A helix-borne tryptophan, with methionines and phenylalanines nearby, marks the site on the Nif11-like leader peptide domain protein from Synechococcales against which this antibody Fv is modelled. All structures and effects on binding described here are computed predictions, and none has been measured at the bench.

The target sequence is: MNTTLNPELREQLLVALTNQWASMAEAMDEGDFTPEDFYAIQQTQSDASLISESGCNTDDELNQFINDWFYSGFWIAP

The starting Fv is: VH: QVQLVQSGAEVKKPGASVKVSCKASGYTFTKYNMSWVRQAPGQGLEWMGVIHYTNVPFYAQKLQGRVTMTTDTSTSTAYMELRSLRSDDTAVYYCARLGKGRLDVWGQGTTVTVSS VL: DIQMTQSPSSLSASVGDRVTITCRASEDISDMLSWYQQKPGKAPKLLIYAADTLETGVPSRFSGSGSGTDFTLTISSLQPEDFATYYCQQMYFYWTFGQGTKLEIK

Co-folded model of the target and the binder:
Amino acid sequence: MNTTLNPELREQLLVALTNQWASMAEAMDEGDFTPEDFYAIQQTQSDASLISESGCNTDDELNQFINDWFYSGFWIAP
Amino acid sequence: QVQLVQSGAEVKKPGASVKVSCKASGYTFTKYNMSWVRQAPGQGLEWMGVIHYTNVPFYAQKLQGRVTMTTDTSTSTAYMELRSLRSDDTAVYYCARLGKGRLDVWGQGTTVTVSS
Amino acid sequence: DIQMTQSPSSLSASVGDRVTITCRASEDISDMLSWYQQKPGKAPKLLIYAADTLETGVPSRFSGSGSGTDFTLTISSLQPEDFATYYCQQMYFYWTFGQGTKLEIK
């Protein structure tokens, strides 16, 4: 798998991961740490770290992950 | 007073399934979520997932598709089922109560042995 | 997954020693880290959460510090009952554990 993302794909992955995190945080009633806080930390991560967090091992899996989570609606990106 | 009591040890063959129970007492079951953690012989702790008392789960990525976690609020009991067992699923399985940002109360553990 | 790497993997120390165990996260996890103690044949026991907050009933010789990626568990004056394996766990995302640090008493 390529560990370098173009800027558009990187942003899509950031939003997808933040939506997934927000879904988990909402379900578990987690309190003071917000989706905006998560997103801000994730923006500082390498492409390889973001891909690793997604659990994806192939480009097809990554595209499916983004399709599953990018428009999920748990978090509205700024 | 807070206590998590797990079901007894299991011996299974590869390909089978196992379902472990965790009965909670001494606290309001619906105020906390439940996590499951396993430990293979001589190895470290591995987080398996977490279940909200309303039956909304989140699973560790490597176990996605093989694990199901549920709760029964009428009996204050959480369940973890692991399917398609392999020999490397041999471990002690723990339930642990999720307090705010931590696993604060643990069950005694359930040994699951998977052998041919 | 976020990888948690503990150092050292094992160590020996004498009663009364100051012991330091470290945990490094593969990415920034804020202060969302807990520490557990496990004795042979027993379930783990929570010591510290939110990097530096001591769980009720845990002796004050245990303390934690750190934020971001580097975290430390300190035992200020080692006691015989502190022989155990210690684990960190990140509580940020998909809550992975470190591999453990086995503490042996000389």
């Amino acid at each position: 798998m390529n560990t370098t993302l173009n800027p558009e794909l990187r942003e899509q992955l950031l939003v997808a991961l933040t939506n997934q995190w927000a879904s988990m945080a909402e379900a578990m009633d987690e309190g003071d740490f917000t989706p905006e806080d998560f997103y801000a930390i994730q923006q500082t991560q390498s492409d390889a770290s973001l891909i690793s967090e997604s659990g994806c091992n192939t480009d097809d899996e990554l595209n499916q992950f983004i399709n599953d989570w990018f428009y999920s609606g748990f978090w509205i990106a700024p | 007073q807070v206590q998590l009591v797990q079901s007894g040890a299991e011996v299974k063959k590869p390909g089978a399934s196992v379902k472990v129970s965790c009965k909670a007492s001494g606290y309001t079951f619906t105020k906390y979520n439940m996590s499951w953690v396993r430990q293979a012989p001589g190895q470290g702790l591995e987080w398996m997932g977490v279940i909200h008392y309303t039956n909304v789960p989140f699973y560790a990525q490597k176990l996605q598709g093989r694990v199901t976690m549920t709760t029964d609020t009428s009996t204050s009991t959480a369940y973890m089922e692991l399917r398609s067992l392999r020999s490397d699923d041999t471990a002690v399985y723990y339930c642990a109560r999720l307090g705010k940002g931590r696993l604060d109360v643990w069950g005694q553990g359930t040994t699951v042995t998977v052998s041919s | 997954d976020i990888q948690m790497t503990q150092s050292p993997s094992s160590l020996s120390a004498s009663v009364g020693d100051r012991v330091t165990i470290t945990c490094r996260a593969s990415e920034d996890i804020s202060d969302m880290l807990s520490w557990y103690q496990q004795k042979p044949g027993k379930a783990p026991k929570l010591l510290i959460y939110a990097a530096d907050t001591l769980e009720t009933g845990v002796p004050s010789r245990f303390s934690g510090s750190g934020s971001g990626t580097d975290f430390t568990l300190t035992i200020s004056s080692l006691q015989p009952e502190d022989f155990a394996t210690y684990y960190c766990q990140q509580m940020y995302f998909y809550w992975t554990f470190g591999q453990g640090t086995k503490l042996e008493i000389k």

Numbering is sequential along each chain, and residues without a heavy-chain or light-chain label belong to the target. At the start, CDR-L3 lies against Trp21, Met24, Phe33 and Phe38, CDR-L1 reaches Ile41 and Gln45, and the heavy chain covers the helical face bearing Met24, Ala27 and Met28. Each round makes one edit to the parent sequence, meaning the best design so far.

The first round makes heavy-chain Val56Ile in CDR-H2, where the valine only grazes Ala27 and Met28. Predicted affinity decreases, and the edit is dropped. Isoleucine brushes Ala27 alone, while hydrogen bonds are lost from heavy-chain His52 to the Ala27 backbone and from light-chain Asp1 to Ser52. The extra carbon may nudge the pose without adding useful packing.

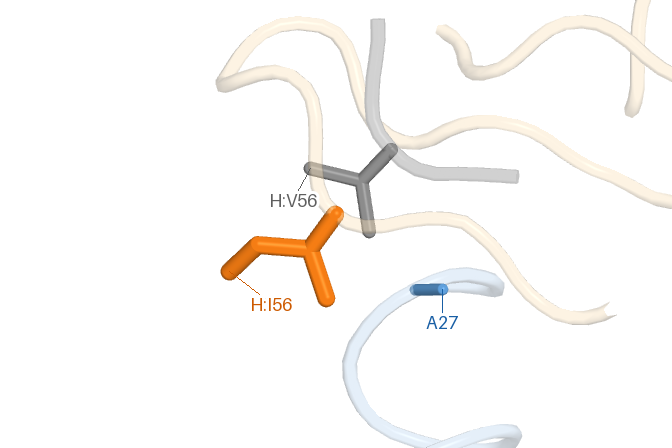
Heavy-chain Val56Ile beside Ala27, with the old side chain in gray, the new one in orange and the target in blue. In every panel, a dashed line is a polar contact in that particular model; the discussion ignores those that don't recur across predictions.

Round two introduces light-chain Asp28Asn in CDR-L1, replacing an aspartate that rests on Ile41. The modelled interface improves, and this variant becomes the parent sequence. Asparagine keeps the Ile41 contact, and both its backbone and neighbouring light-chain Glu27 now hydrogen-bond to Gln45. Removing a negative charge plausibly lets the loop settle against this acidic target.

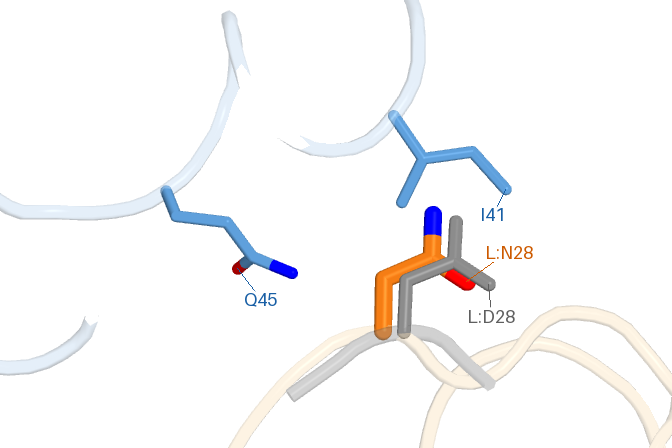
Light-chain Asp28Asn with target residues Ile41 and Gln45.

In the same loop, light-chain Ser30Arg replaces a serine in faint contact with Phe33 and Ile41. Predicted affinity decreases sharply, so serine stays. The variant cannot be placed on the target with confidence. Although a positive charge might seem suited to an acidic surface, the long side chain may not fit here.

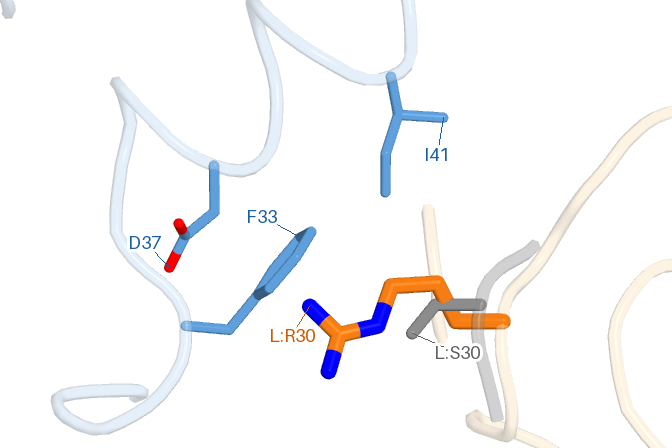
Light-chain Ser30Arg near Phe33, Asp37 and Ile41 of the target.

Round four turns to CDR-L3 with light-chain Phe93Gln, at a ring nestled among Gln20, Trp21, Phe38 and Glu53. The modelled interface deteriorates severely, and the edit is discarded. No reliable pose emerges. A flexible, polar amide is probably a poor substitute for a flat hydrophobic ring beside the target's aromatic residues.

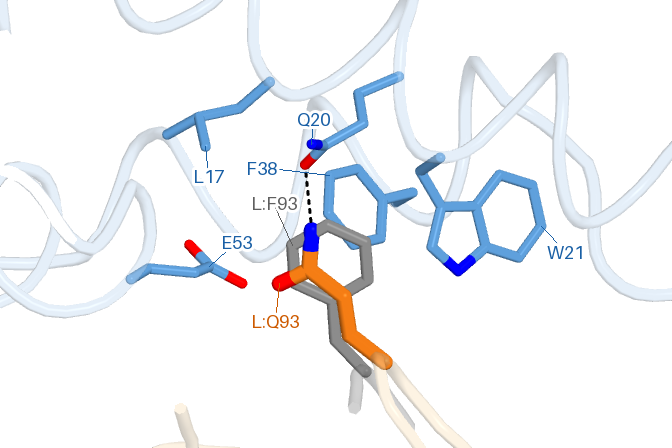
Light-chain Phe93Gln among target residues Leu17, Gln20, Trp21, Phe38 and Glu53.

Heavy-chain His52Tyr alters a CDR-H2 histidine that lies against Ala27 and Met28 and hydrogen-bonds to the Ala27 backbone. Predicted affinity is essentially unchanged, and the parent sequence stands. Tyrosine bonds to the Met24 backbone instead and adds packing on that residue, but heavy-chain Asn33 and heavy-chain Val50 lose touch with Met28. The gains and losses appear to cancel.

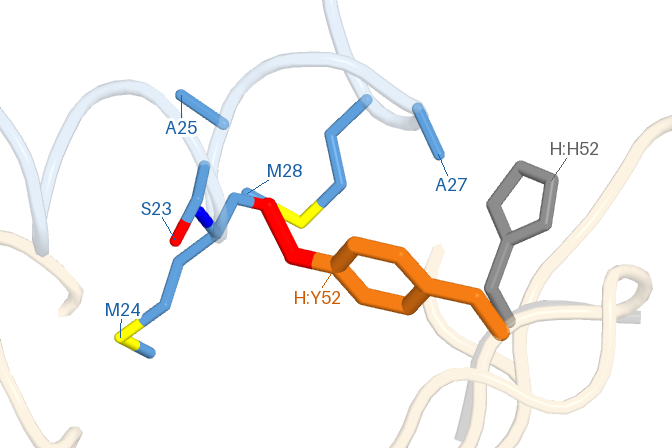
Heavy-chain His52Tyr alongside target residues Ser23, Met24, Ala25, Ala27 and Met28.

Round six makes light-chain Asn28Ile, at the asparagine that contacts Ile41 and bonds through its backbone to Gln45. The modelled interface deteriorates, so asparagine is retained. Isoleucine still meets Ile41, but the loop's hydrogen bonds to Gln45 disappear, as does a bond from light-chain Asp1 to Ser52. Neutrality alone thus seems insufficient, and a branched hydrophobic side chain may disturb the loop's shape.

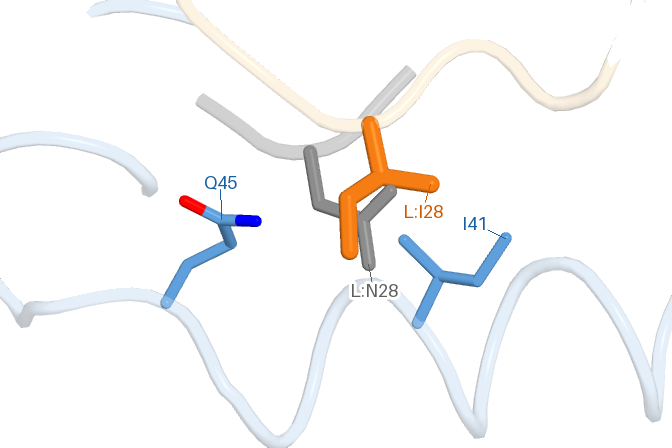
Light-chain Asn28Ile with Ile41 and Gln45 of the target.

Heavy-chain Val56Tyr revisits the valine that skims Ala27 and Met28. With predicted affinity holding level, the edit is not adopted. Tyrosine makes only glancing contact with Ser23, Ala27 and Trp69, suggesting a peripheral position with little to gain. Since this large ring is tolerated, size alone cannot explain the earlier isoleucine result.

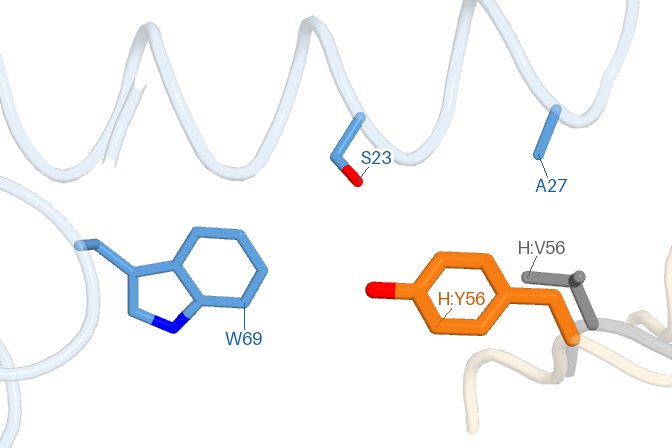
Heavy-chain Val56Tyr near target residues Ser23, Ala27 and Trp69.

In round eight, light-chain Tyr92Thr replaces a CDR-L3 tyrosine that lies against Phe33, Phe38 and Ile41, hydrogen-bonds to Gln42 and bonds through its backbone to Trp21. A large decrease in predicted affinity follows, and tyrosine is kept. The model finds no dependable arrangement for the complex. Threonine is probably too short and polar to cover this hydrophobic patch.

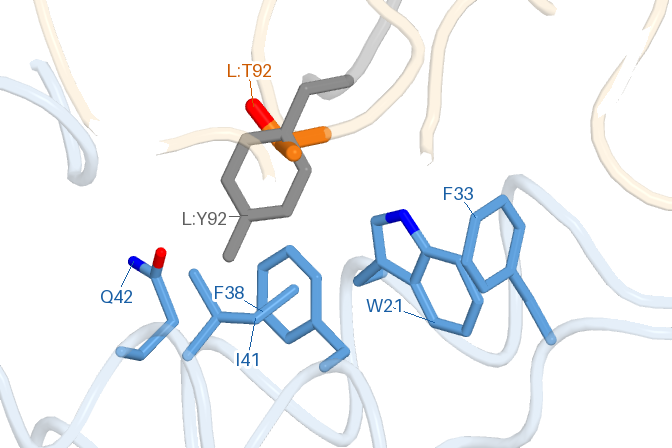
Light-chain Tyr92Thr among target residues Trp21, Phe33, Phe38, Ile41 and Gln42.

Next door, light-chain Phe93Ser exchanges the ring that contacts Gln20, Trp21, Phe38 and Glu53 for a small hydroxyl side chain. The modelled interface deteriorates greatly, leaving the parent sequence in place. Serine holds no stable contact, and the heavy chain also loses packing on Met28 and its bond to Ala27. Together with the glutamine result, this suggests that the ring helps seat the whole Fv.

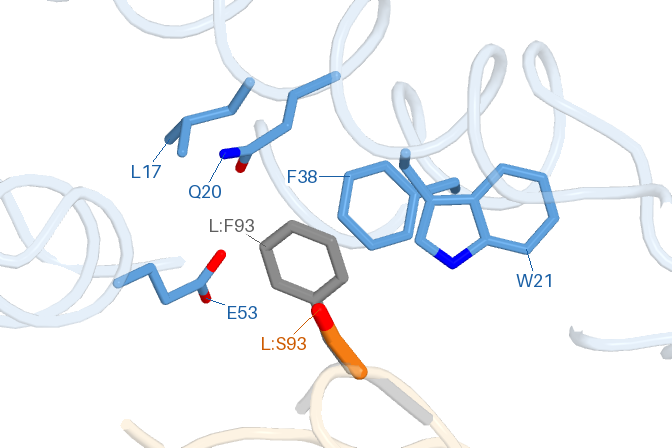
Light-chain Phe93Ser with Leu17, Gln20, Trp21, Phe38 and Glu53 of the target.

Round ten tests light-chain Glu27Tyr in CDR-L1, where the glutamate hydrogen-bonds to Gln45 and sits against the similarly charged Glu53. There is no appreciable change in predicted affinity, and glutamate remains. Tyrosine lies along Gln45, Ser49 and Glu53 and hydrogen-bonds to the last. Relief from repulsion may be offset by the lost Gln45 bond and a shift of heavy-chain contacts away from Met28.

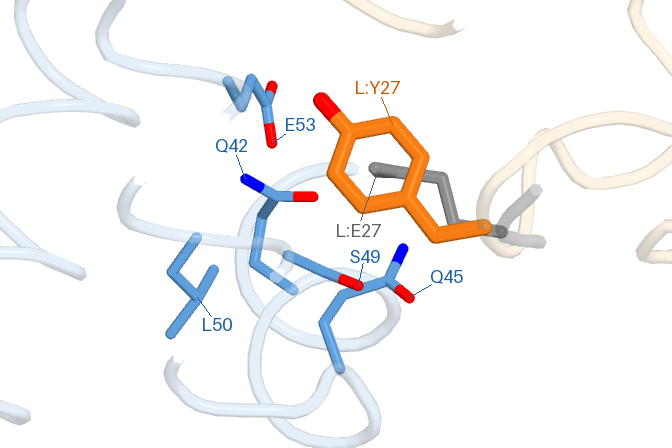
Light-chain Glu27Tyr beside target residues Gln42, Gln45, Ser49, Leu50 and Glu53.

Light-chain Ser30Phe returns to the serine at the fringe of Phe33 and Ile41. The modelled interface deteriorates markedly, and the edit is set aside. As with arginine, the pose is too uncertain to interpret. That charged and aromatic replacements fare alike points to limited room, or to a role for serine in shaping the loop.

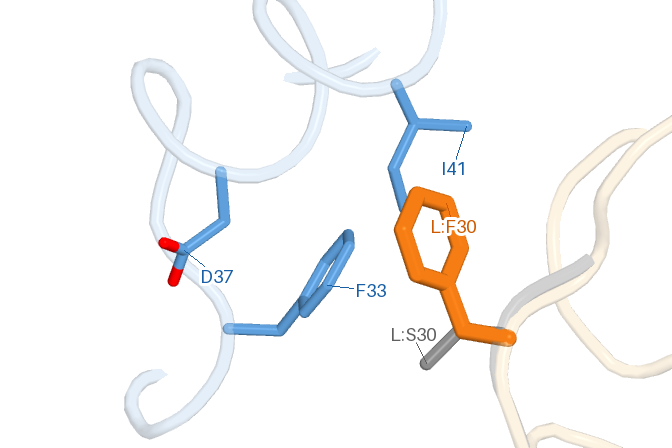
Light-chain Ser30Phe, laid onto the pose of the parent sequence, with target residues Phe33, Asp37 and Ile41.

Round twelve makes heavy-chain Leu98Gly in CDR-H3, removing a side chain that leans on Met28. Predicted affinity increases, and the edit joins the parent sequence. Glycine has no persistent target contact, and the added packing of light-chain Glu27 on Ser49 is remote, so the contacts do not readily explain the gain. Extra room or flexibility in CDR-H3 is one possibility.

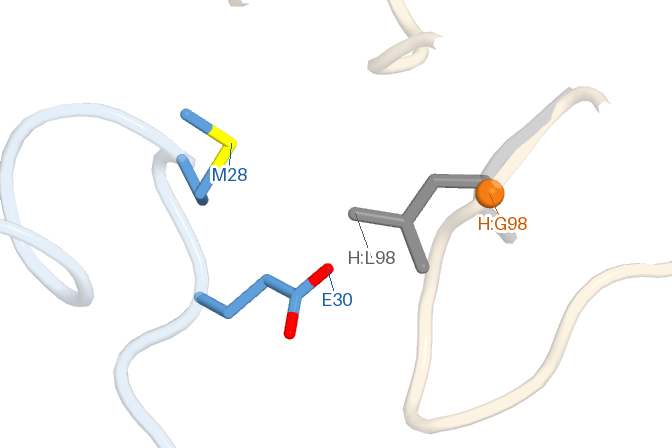
Heavy-chain Leu98Gly near Met28 and Glu30 of the target.

Light-chain Tyr92Leu replaces the tyrosine that now contacts Phe33, Phe38, Ile41 and Gln42, with hydrogen bonds to Gln42 and Trp21. The modelled interface is about as good as before, and the edit is not carried forward. Leucine preserves the hydrophobic contacts and the backbone bond to Trp21 but gives up Gln42. Set against threonine, this suggests that hydrophobic bulk matters more than the hydroxyl, although new heavy-chain bonds to Met28 and Glu30 may compensate.

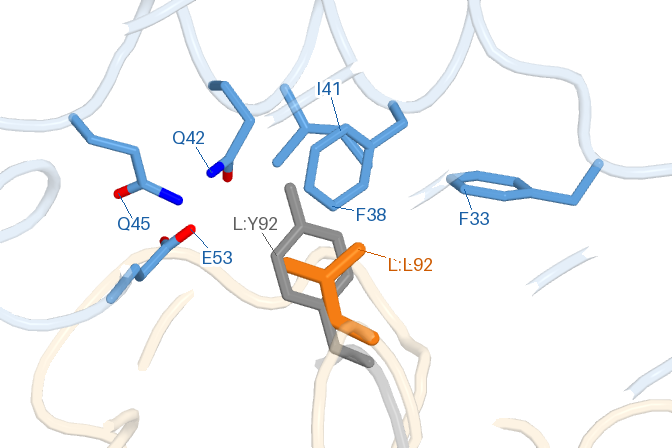
Light-chain Tyr92Leu among target residues Phe33, Phe38, Ile41, Gln42, Gln45 and Glu53.

In round fourteen, light-chain Trp95Val changes a CDR-L3 tryptophan that presses on Met24. The modelled interface improves, giving a new parent sequence. Valine itself only brushes Met28, but heavy-chain Asn33 now packs against Ala27 and hydrogen-bonds to the backbones of Glu26 and Ala27, while heavy-chain His52 loses its Ala27 bond. Removing the bulky indole probably lets the target helix settle differently against the heavy chain.

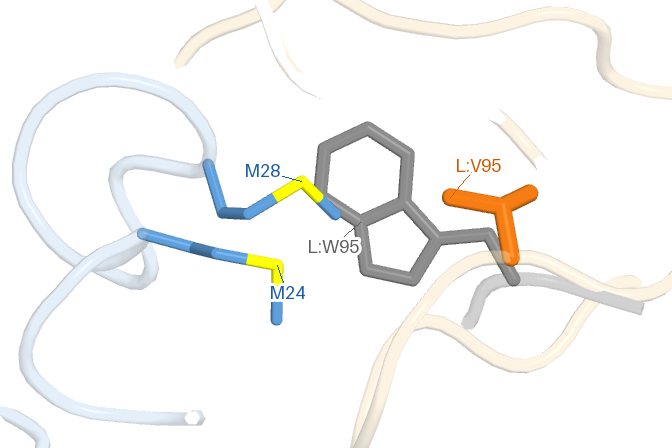
Light-chain Trp95Val with target residues Met24 and Met28.

Heavy-chain Val50Phe enlarges a CDR-H2 residue that sits against Ala27 and Met28. Predicted affinity decreases steeply, and valine is retained. The ring keeps both contacts and reaches Met24, but heavy-chain Asn33 loses its Glu26 bond and Ala27 packing, and framework residue heavy-chain Trp47 parts from Met28. The added bulk likely pushes the helix away from these partners.

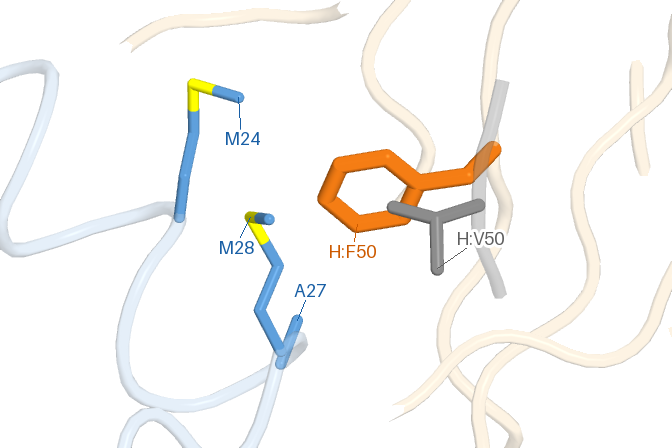
Heavy-chain Val50Phe beside Met24, Ala27 and Met28 of the target.

The best design overall combines light-chain Asp28Asn, heavy-chain Leu98Gly and light-chain Trp95Val. Its interface is modelled with confidence, and its predicted affinity is far above that of the starting Fv.

Its sequence is: VH: QVQLVQSGAEVKKPGASVKVSCKASGYTFTKYNMSWVRQAPGQGLEWMGVIHYTNVPFYAQKLQGRVTMTTDTSTSTAYMELRSLRSDDTAVYYCARGGKGRLDVWGQGTTVTVSS VL: DIQMTQSPSSLSASVGDRVTITCRASENISDMLSWYQQKPGKAPKLLIYAADTLETGVPSRFSGSGSGTDFTLTISSLQPEDFATYYCQQMYFYVTFGQGTKLEIK

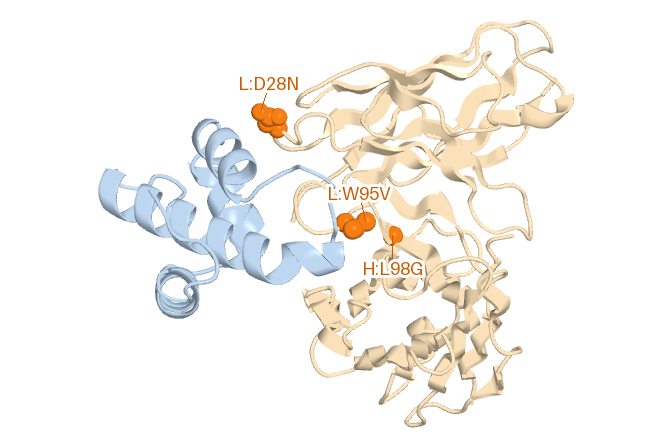
The whole final complex, with the target in pale blue, the Fv in pale orange and the side chains that differ from the start as orange spheres.

Against this target, the predictions favor a hydrophobic anchor in CDR-L3. Light-chain position 93 does best with phenylalanine against Trp21 and Phe38, while light-chain position 92 accepts tyrosine or leucine over Phe33, Phe38 and Ile41. Smaller, polar replacements at either are best avoided. In CDR-L1, the models prefer neutral, polar asparagine at light-chain position 28, near Thr44 and Gln45, and serine over bulky residues at light-chain position 30.

Around Met24, Ala27 and Met28, the predictions favor compact residues: valine at light-chain position 95 and heavy-chain position 50, and glycine at heavy-chain position 98. In that arrangement, heavy-chain Asn33 hydrogen-bonds to the backbone at the end of the helix, and the CDR-H3 backbone pairs with that of Asp29. Tyrosine brings no predicted benefit at heavy-chain positions 52 and 56 or light-chain position 27, and isoleucine is disfavored at heavy-chain position 56. The favored binder covers the target's aromatic patch while leaving room for its methionine-bearing helix.